# Designing a nanobody against a bacterial nucleotidyltransferase domain

The surface covered by this nanobody consisted of part of a helix bearing a lysine, the loop after it with two neighboring leucines, and the nearby end of the chain. It belonged to a bacterial polymerase beta nucleotidyltransferase domain-containing protein. All structures and shifts in binding described here were computed, not measured.

Target sequence: MTPQHYPEDQLKADILSIAKKHFDLLTTKIFIFGSRATDKGDDRSDIDLGIESNPPISLDSLQKFKEELDNLNTLYTIDVVNFNQVSSEFNKVASQKKIYLN

Starting nanobody: QVQLVEYGGGSVQAGGYLRLSCVASGSISSILVAGWYRQAPGKERELVASIYLDGETEYADSVKGRFTISRDNAKNTVYLQMNSLKPEDTAVYYCAAKFVDRPGETYWGQGTQVTVSS

Folding the sequences together gives this model.
């Protein structure tokens, strides 16, 4: 299968479709973050995906989510960060630019 | 501004039924996901049922086969039909929703009491 241009709206929809299998989307926030996602549009590299939930998500759910994301037909690497476990310094910097999927 | 208001709570004997309504008002778009949660005294709030934009539903194991979540998009209303009620279903029931045009935000109702007596 040949990778194609992956429209932003389609990528968000596909990520959400996978997420609802593993998380309660009413209590879990899923978002794109990082300056590369919002600056000049570094289209060649990673997409940083943040997850934050109260109550916290399980490691098993997170791992299954990552595994399904890896199966998407995209040229991007999707890096998933659990924001319940990041430092307060990381959170302050990363939280400046969030694009929520849900 | 968005408001969710629950209706339909009350007292009923075990084996009875109730239908809860959650009416969304304000300047809003389509519901991305909506759900019902419940909280009994001294317990953590738990998900009871949820319904997604595409019509998929999920239920807590404790209510499967007895409760049905549905929605009426024209009225911006989400329903929970509760059949075969048990005393263990006694709780305050909360509606929650996310909307397509309001990413990152979950809106909650103030809750409605359901009491099931034996």
């Amino acid at each position: 299968m040949t990778p194609q241009h992956y429209p932003e709206d389609q990528l968000k929809a596909d990520i959400l479709s996978i997420a609802k299998k593993h998380f309660d989307l009413l209590t879990t926030k899923i978002f794109i973050f990082g300056s590369r996602a919002t600056d000049k549009g570094d289209d060649r590299s990673d997409i940083d995906l943040g997850i934050e939930s109260n109550p916290p998500i399980s490691l098993d759910s997170l791992q299954k989510f990552k595994e399904e994301l890896d199966n998407l037909n995209t040229l991007y690497t999707i890096d998933v960060v659990n924001f319940n476990q990041v430092s307060s310094e990381f959170n302050k910097v990363a939280s400046q630019k969030k694009i929520y999927l849900n | 501004q968005v408001q969710l208001v629950e209706y339909g709570g009350g007292s009923v004997q075990a084996g009875g039924y109730l239908r809860l309504s959650c009416v969304a008002s304000g300047s809003i778009s389509s519901i991305l996901v909506a759900g019902w949660y419940r909280q009994a005294p001294g317990k953590e709030r738990e998900l009871v049922a949820s319904i997604y934009l595409d019509g998929e539903t999920e239920y807590a194991d404790s209510v499967k086969g007895r409760f049905t979540i549905s929605r009426d998009n024209a009225k911006n209303t989400v329903y929970l039909q509760m059949n075969s009620l048990k005393p263990e279903d006694t709780a305050v029931y909360y509606c929650a929703a996310k909307f397509v045009d309001r990413p990152g935000e979950t809106y909650w109702g103030q809750g409605t009491q359901v009491t099931v007596s034996s």

Numbering runs sequentially along each chain, without an antibody scheme. In the starting model, binder Val33, Tyr37, Tyr52, Ala96, Lys98 and Thr106 gathered around target Leu25 and Leu26. Binder Asp54 and Glu56 formed salt bridges with target Lys20, while binder Leu32 and Gly104 met the target's terminal Asn102. Each trial altered the incumbent, meaning the best design so far.

Trial 1. Val33Trp in CDR1 and Ala96Met in CDR3 were together strongly disfavored by the calculation. Both original side chains had rested against target Leu26, with the valine also reaching Leu25, but the variant could not be placed reliably. Two larger residues may have crowded the space the leucines occupied.

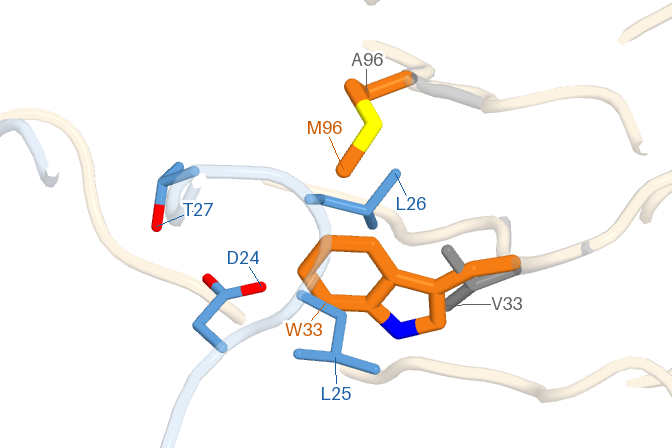
Val33Trp and Ala96Met overlaid on the earlier pose, with old side chains in gray, new ones in orange and target residues, including Leu25 and Leu26, in blue. These views use one predicted model apiece and draw its polar contacts as dashes; the text counts only contacts that most of the models share.

Trial 2. With Ala96Ile alone, predicted affinity decreased sharply. The alanine's methyl group had touched target Leu26, whereas isoleucine left no dependable binding geometry. Since both residues are nonpolar, the added bulk and branching were the likely problem.

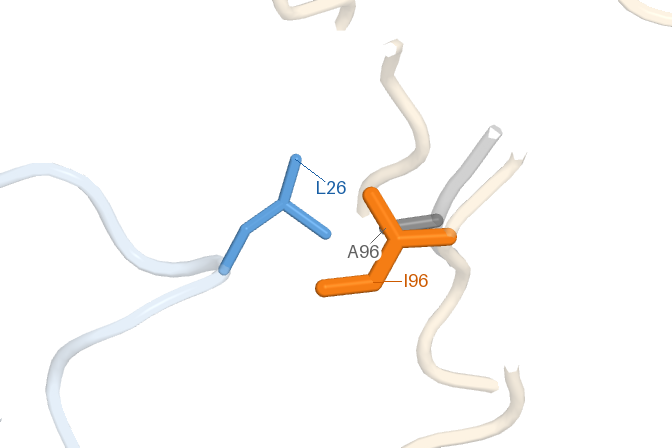
Ala96Ile beside target Leu26.

Trial 3. Lys98Ile, in CDR3, was expected to make a stronger binder and was carried forward. Isoleucine kept the lysine's contacts with target Leu26 and Asn102 but gave up Leu25, and binder Pro103 gained contact with Asn102. A compact hydrocarbon side chain plausibly suited this leucine patch better than a flexible, charged one.

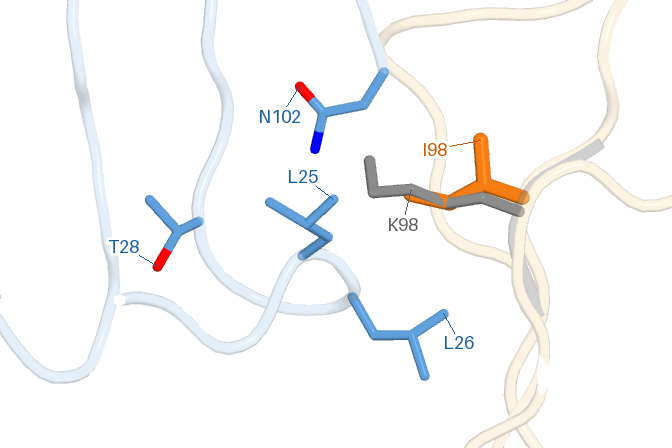
Lys98Ile with target Leu25, Leu26 and Asn102.

Trial 4. The calculation heavily disfavored the CDR3 pair Pro103Tyr and Gly104Val. Proline had lain against target Tyr100 and Asn102, and glycine had shared a backbone hydrogen bond with Asn102. No convincing complex emerged after the changes. Proline restricts a backbone while glycine permits unusual angles, so replacing both may have reshaped the loop.

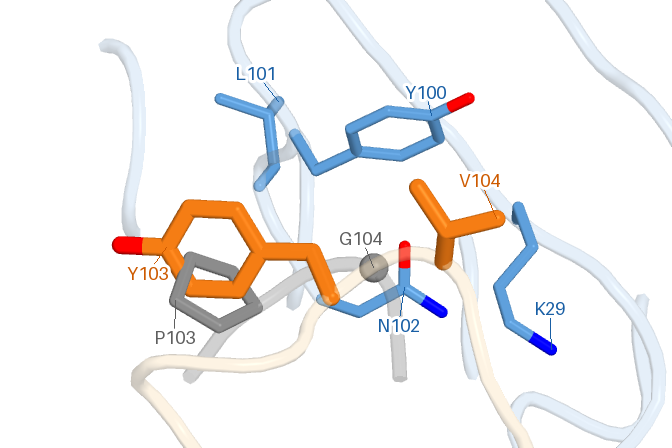
Pro103Tyr and Gly104Val near target Lys29, Tyr100 and Asn102.

Trial 5. Combining Ala34Glu in CDR1 with Pro103His produced a large decrease in predicted affinity. The alanine had only grazed target Leu26, the proline had met Tyr100 and Asn102, and the variant's placement was uncertain. A charge beside the leucine or the loss of the proline ring could have been responsible.

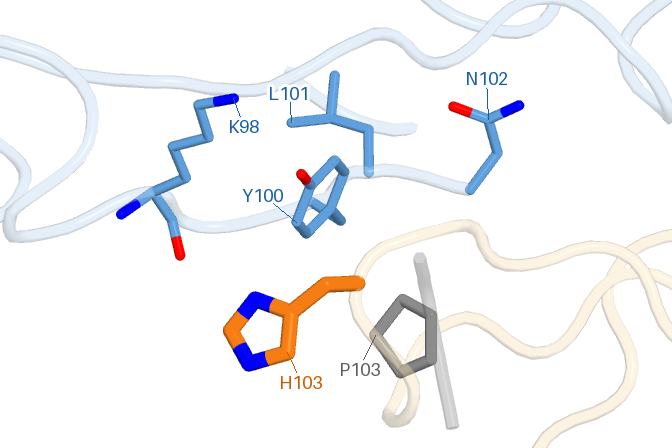
Pro103His overlaid on the earlier pose, near target Tyr100, Leu101 and Asn102.

Trial 6. The Asp54Trp variant was expected to be a much weaker binder. This CDR2 position traded its salt bridge with target Lys20 for simple packing against it. Binder Tyr52 lost target Leu25, although binder Tyr37 and Glu56 added packing against Asp24 and Lys20, respectively. The extra contact apparently could not replace a charge pair.

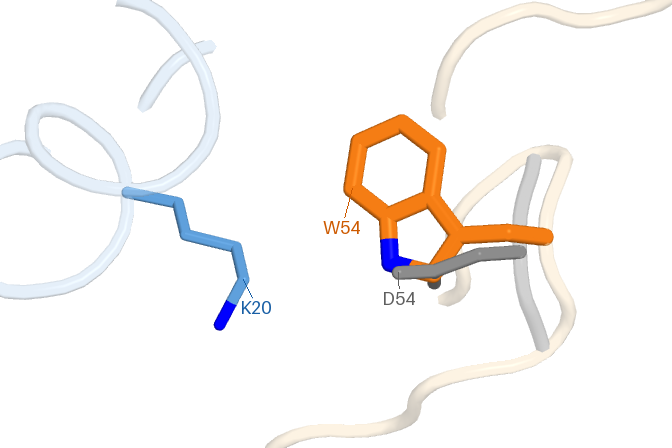
Asp54Trp beside target Lys20.

Trial 7. Predicted affinity fell steeply with Glu56Asp in CDR2 and Gly104Pro. The original residues had bonded to target Lys20 and the backbone of Asn102, respectively, and the new design had no trustworthy pose. Proline lacks an amide hydrogen and cannot adopt many of glycine's conformations, which made it a plausible culprit, though the changes were not separated.

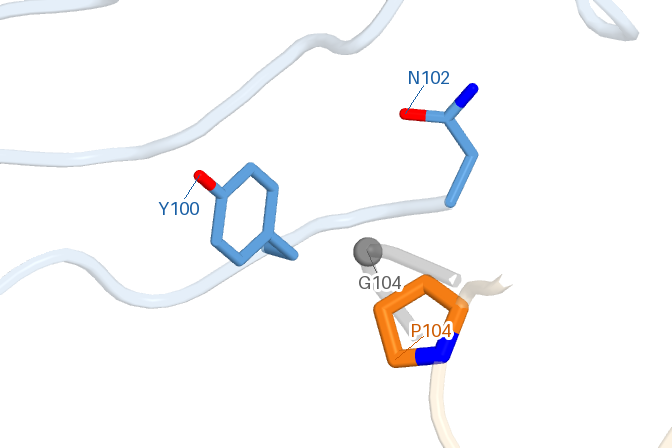
Gly104Pro with target Tyr100 and Asn102.

Trial 8. Tyr52His in CDR2, paired with Pro103Ile, was strongly disfavored by the calculation. Tyrosine had spanned target Lys20 and Leu25, while proline had covered Tyr100 and Asn102. The model could not settle on a bound arrangement, perhaps because both sides of the interface had been disturbed at once.

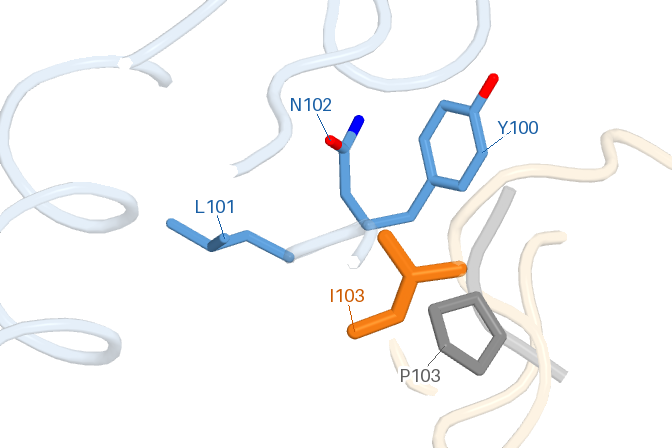
Pro103Ile overlaid on the earlier pose, with target Tyr100, Leu101 and Asn102.

Trial 9. Val33Phe with Glu56Asp decreased predicted affinity. The incumbent's valine touched only target Leu26, whereas phenylalanine also reached Leu25 and Asn102, and the shorter acid kept its salt bridge to Lys20. However, binder Tyr52 lost Leu25 and binder Ala96 lost Leu26. The ring may have gained its contacts by displacing its neighbors.

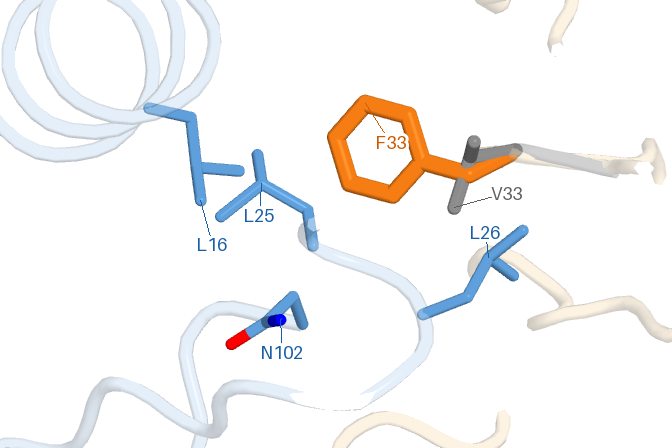
Val33Phe among target Leu16, Leu25, Leu26 and Asn102.

Trial 10. Ala96Ser was expected to give a far weaker binder. Serine still lay against target Leu26, but binder Thr106 lost its packing there. A hydroxyl can be costly to bury without a hydrogen-bond partner, which might explain such a large effect from so small an addition.

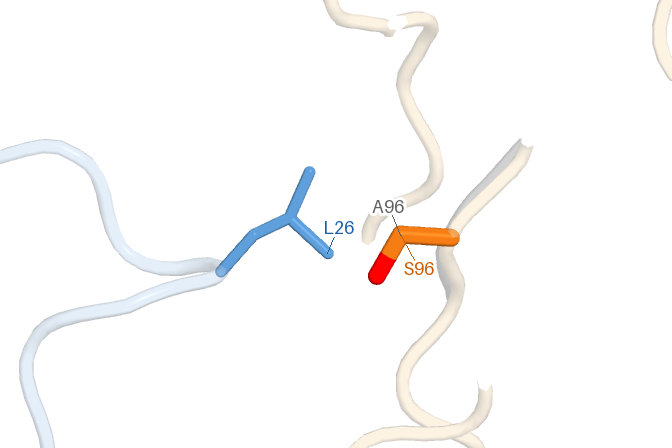
Ala96Ser beside target Leu26.

Trial 11. When Leu32Ile in CDR1 was combined with Ala96Lys, predicted affinity decreased greatly. The old residues had contacted target Asn102 and Leu26, respectively, but the new complex was too uncertain to interpret. A long, charged side chain probably fitted poorly against Leu26, although Leu32Ile may also have contributed.

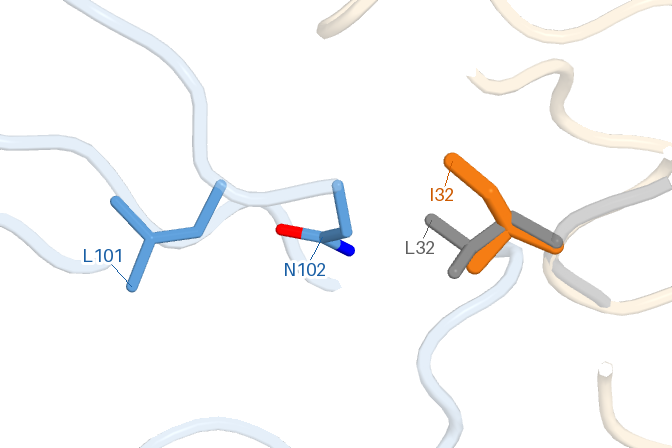
Leu32Ile overlaid on the earlier pose, near target Leu101 and Asn102.

Trial 12. The calculation disfavored Asp54Arg. The salt bridge to target Lys20 disappeared and arginine found no lasting partner, though binder Tyr37 gained packing against target Asp24. Reversing the charge presumably removed an attraction and may have added repulsion.

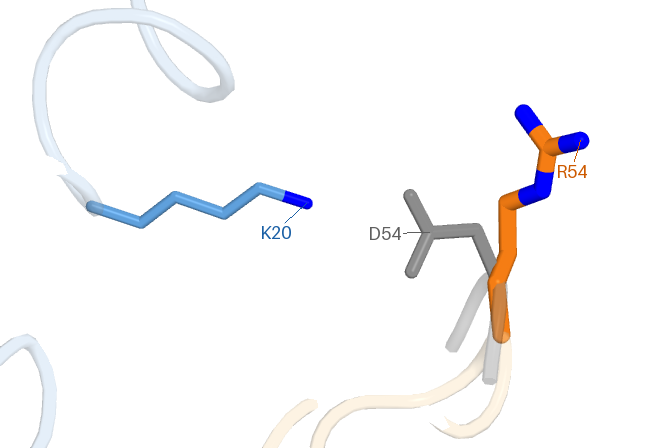
Asp54Arg with target Lys20.

Trial 13. Leu32Tyr and Glu56Asp together increased predicted affinity, and both entered the incumbent. Where leucine had rested on target Asn102, tyrosine only brushed Leu16, Leu25 and Asn102. Aspartate preserved the salt bridge to target Lys20 and added packing against it, while binder Ala96 loosened its contact with Leu26. A closer fit at the lysine may have helped, but neither change was tested alone.

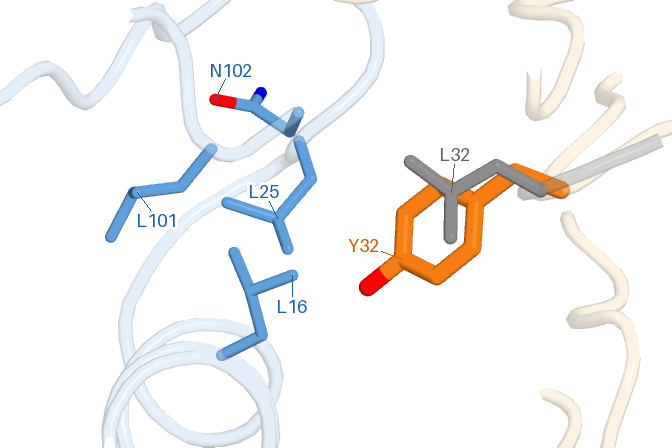
Leu32Tyr among target Leu16, Leu25 and Asn102.

Trial 14. With Asp54Gly, the nanobody was expected to be a weaker binder. Glycine offered nothing in place of the salt bridge to target Lys20, and binder Asp56 lost its packing on that lysine. Large, positive and tiny replacements had now all fallen short, suggesting that the acid itself mattered.

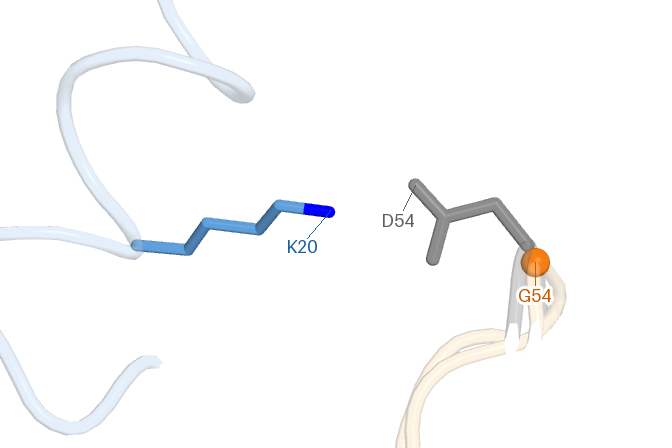
Asp54Gly near target Lys20.

Trial 15. Glu58Phe, in CDR2, was favored by the calculation and was kept. Glutamate had made no consistent contact with the target, whereas phenylalanine settled against Lys20. Lysine carries a hydrocarbon stem beneath its charged tip, so a ring could plausibly complement the two acids already holding it.

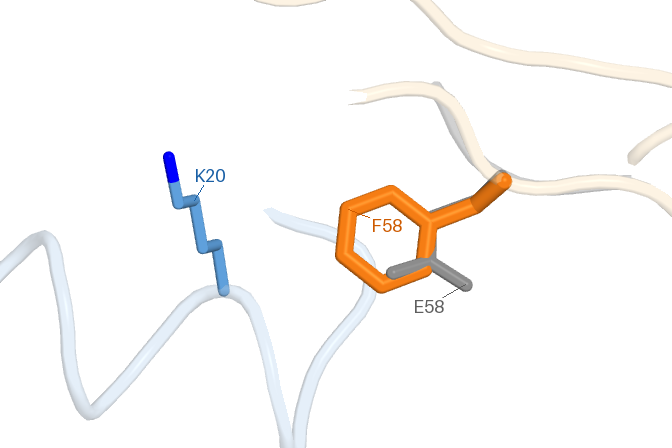
Glu58Phe beside target Lys20.

Trial 16. Ala96Leu plus Gly104Pro sharply decreased predicted affinity. In the incumbent, alanine lightly touched target Leu26 and glycine bonded to the backbone of Asn102. The variant yielded no reliable complex, possibly through crowding at the leucine, a distorted CDR3, or both.

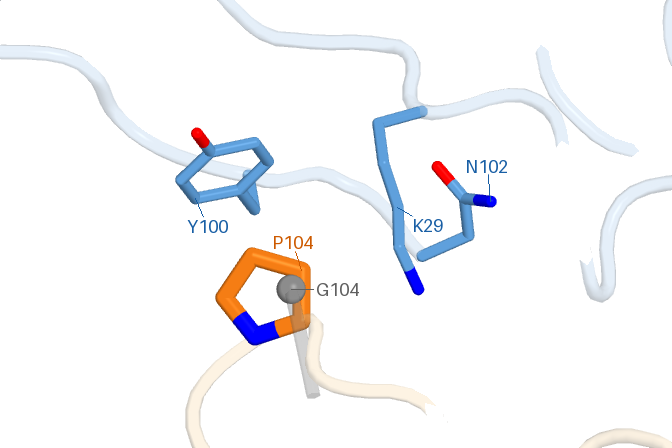
Gly104Pro overlaid on the earlier pose, with target Lys29, Tyr100 and Asn102.

Trial 17. The CDR2 changes Tyr52Phe and Leu53Lys were disfavored by the calculation. Phenylalanine retained the tyrosine's contacts with target Lys20 and Leu25, and position 53 had no stable partner before or after. The contacts did not explain this result.

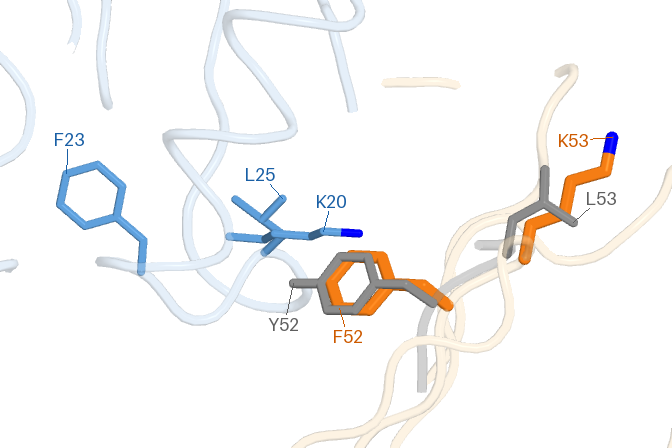
Tyr52Phe and Leu53Lys with target Lys20, Phe23 and Leu25.

Trial 18. Asp54Tyr with Phe58Arg was expected to produce a weaker binder. Arginine replaced the ring's packing on target Lys20 with a hydrogen bond to its backbone. Tyrosine gave up the salt bridge without finding a steady contact, and binder Asp56 lost packing too. Removing an acid while adding a base likely made CDR2 less welcoming to the lysine.

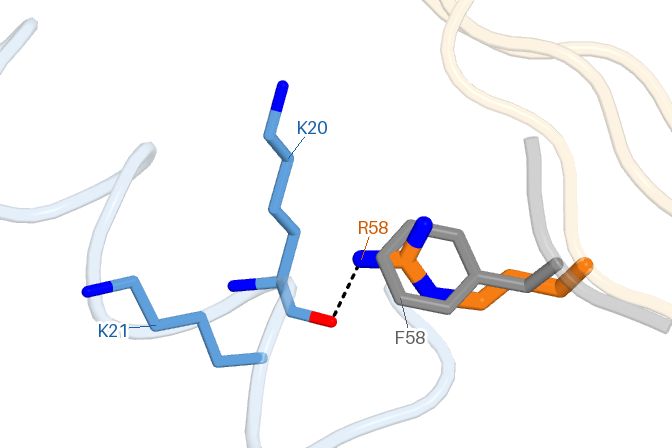
Phe58Arg near target Lys20 and Lys21.

Trial 19. Predicted affinity decreased with Ala96Val. Valine pressed more fully against target Leu26 than alanine had, and binder Tyr37 gained a hydrogen bond to target Thr27. However, binder Thr106 lost both its packing and its hydrogen bond with Leu26, and binder Ile98 lost Asn102. Even modest extra bulk seemed to push CDR3 out of position.

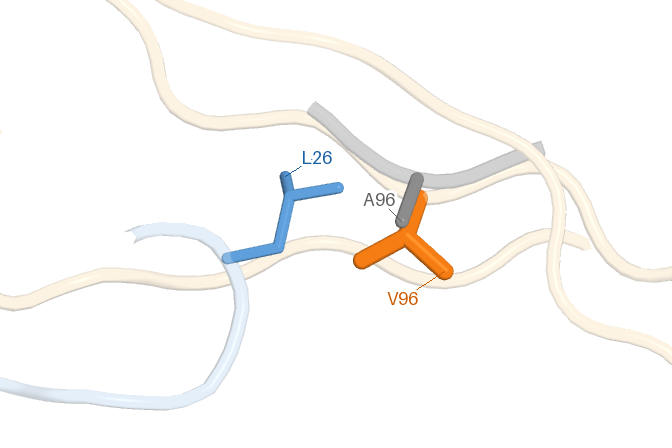
Ala96Val beside target Leu26.

The best design overall came from trial 15 and carried Leu32Tyr, Glu56Asp, Glu58Phe and Lys98Ile. It was expected to be a much stronger binder than the starting nanobody, and its interface was modelled with confidence.

Final sequence: QVQLVEYGGGSVQAGGYLRLSCVASGSISSIYVAGWYRQAPGKERELVASIYLDGDTFYADSVKGRFTISRDNAKNTVYLQMNSLKPEDTAVYYCAAIFVDRPGETYWGQGTQVTVSS

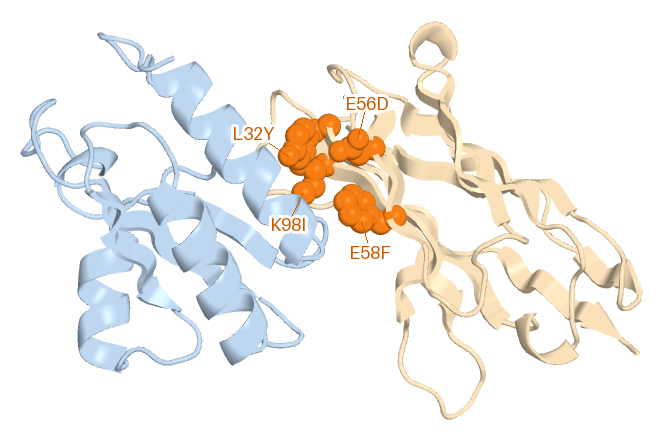
The final complex, with the target in pale blue, the binder in pale orange and side chains that differ from the start as orange spheres.

Against this target, the predictions favored a close, largely nonpolar fit around Leu25 and Leu26. Binder Val33, Tyr37, Tyr52, Ile98 and Thr106 supplied it, with Tyr37 also hydrogen-bonding to target Asp24, and Thr106 to Lys29 and the Leu26 backbone. Binder position 96 did best when both tiny and nonpolar, since isoleucine, valine and serine each lowered predicted affinity on their own.

At target Lys20, the predictions favored charge pairing combined with aromatic packing: aspartates at binder positions 54 and 56, flanked by Tyr52 and Phe58. At the target's tail, they favored keeping binder Pro103 and Gly104, although these were only ever replaced alongside other changes. The calculation argued against removing the acid at 54, adding bulk or polarity at 96 and, less certainly, placing large rings at 33 or disturbing the proline-glycine pair.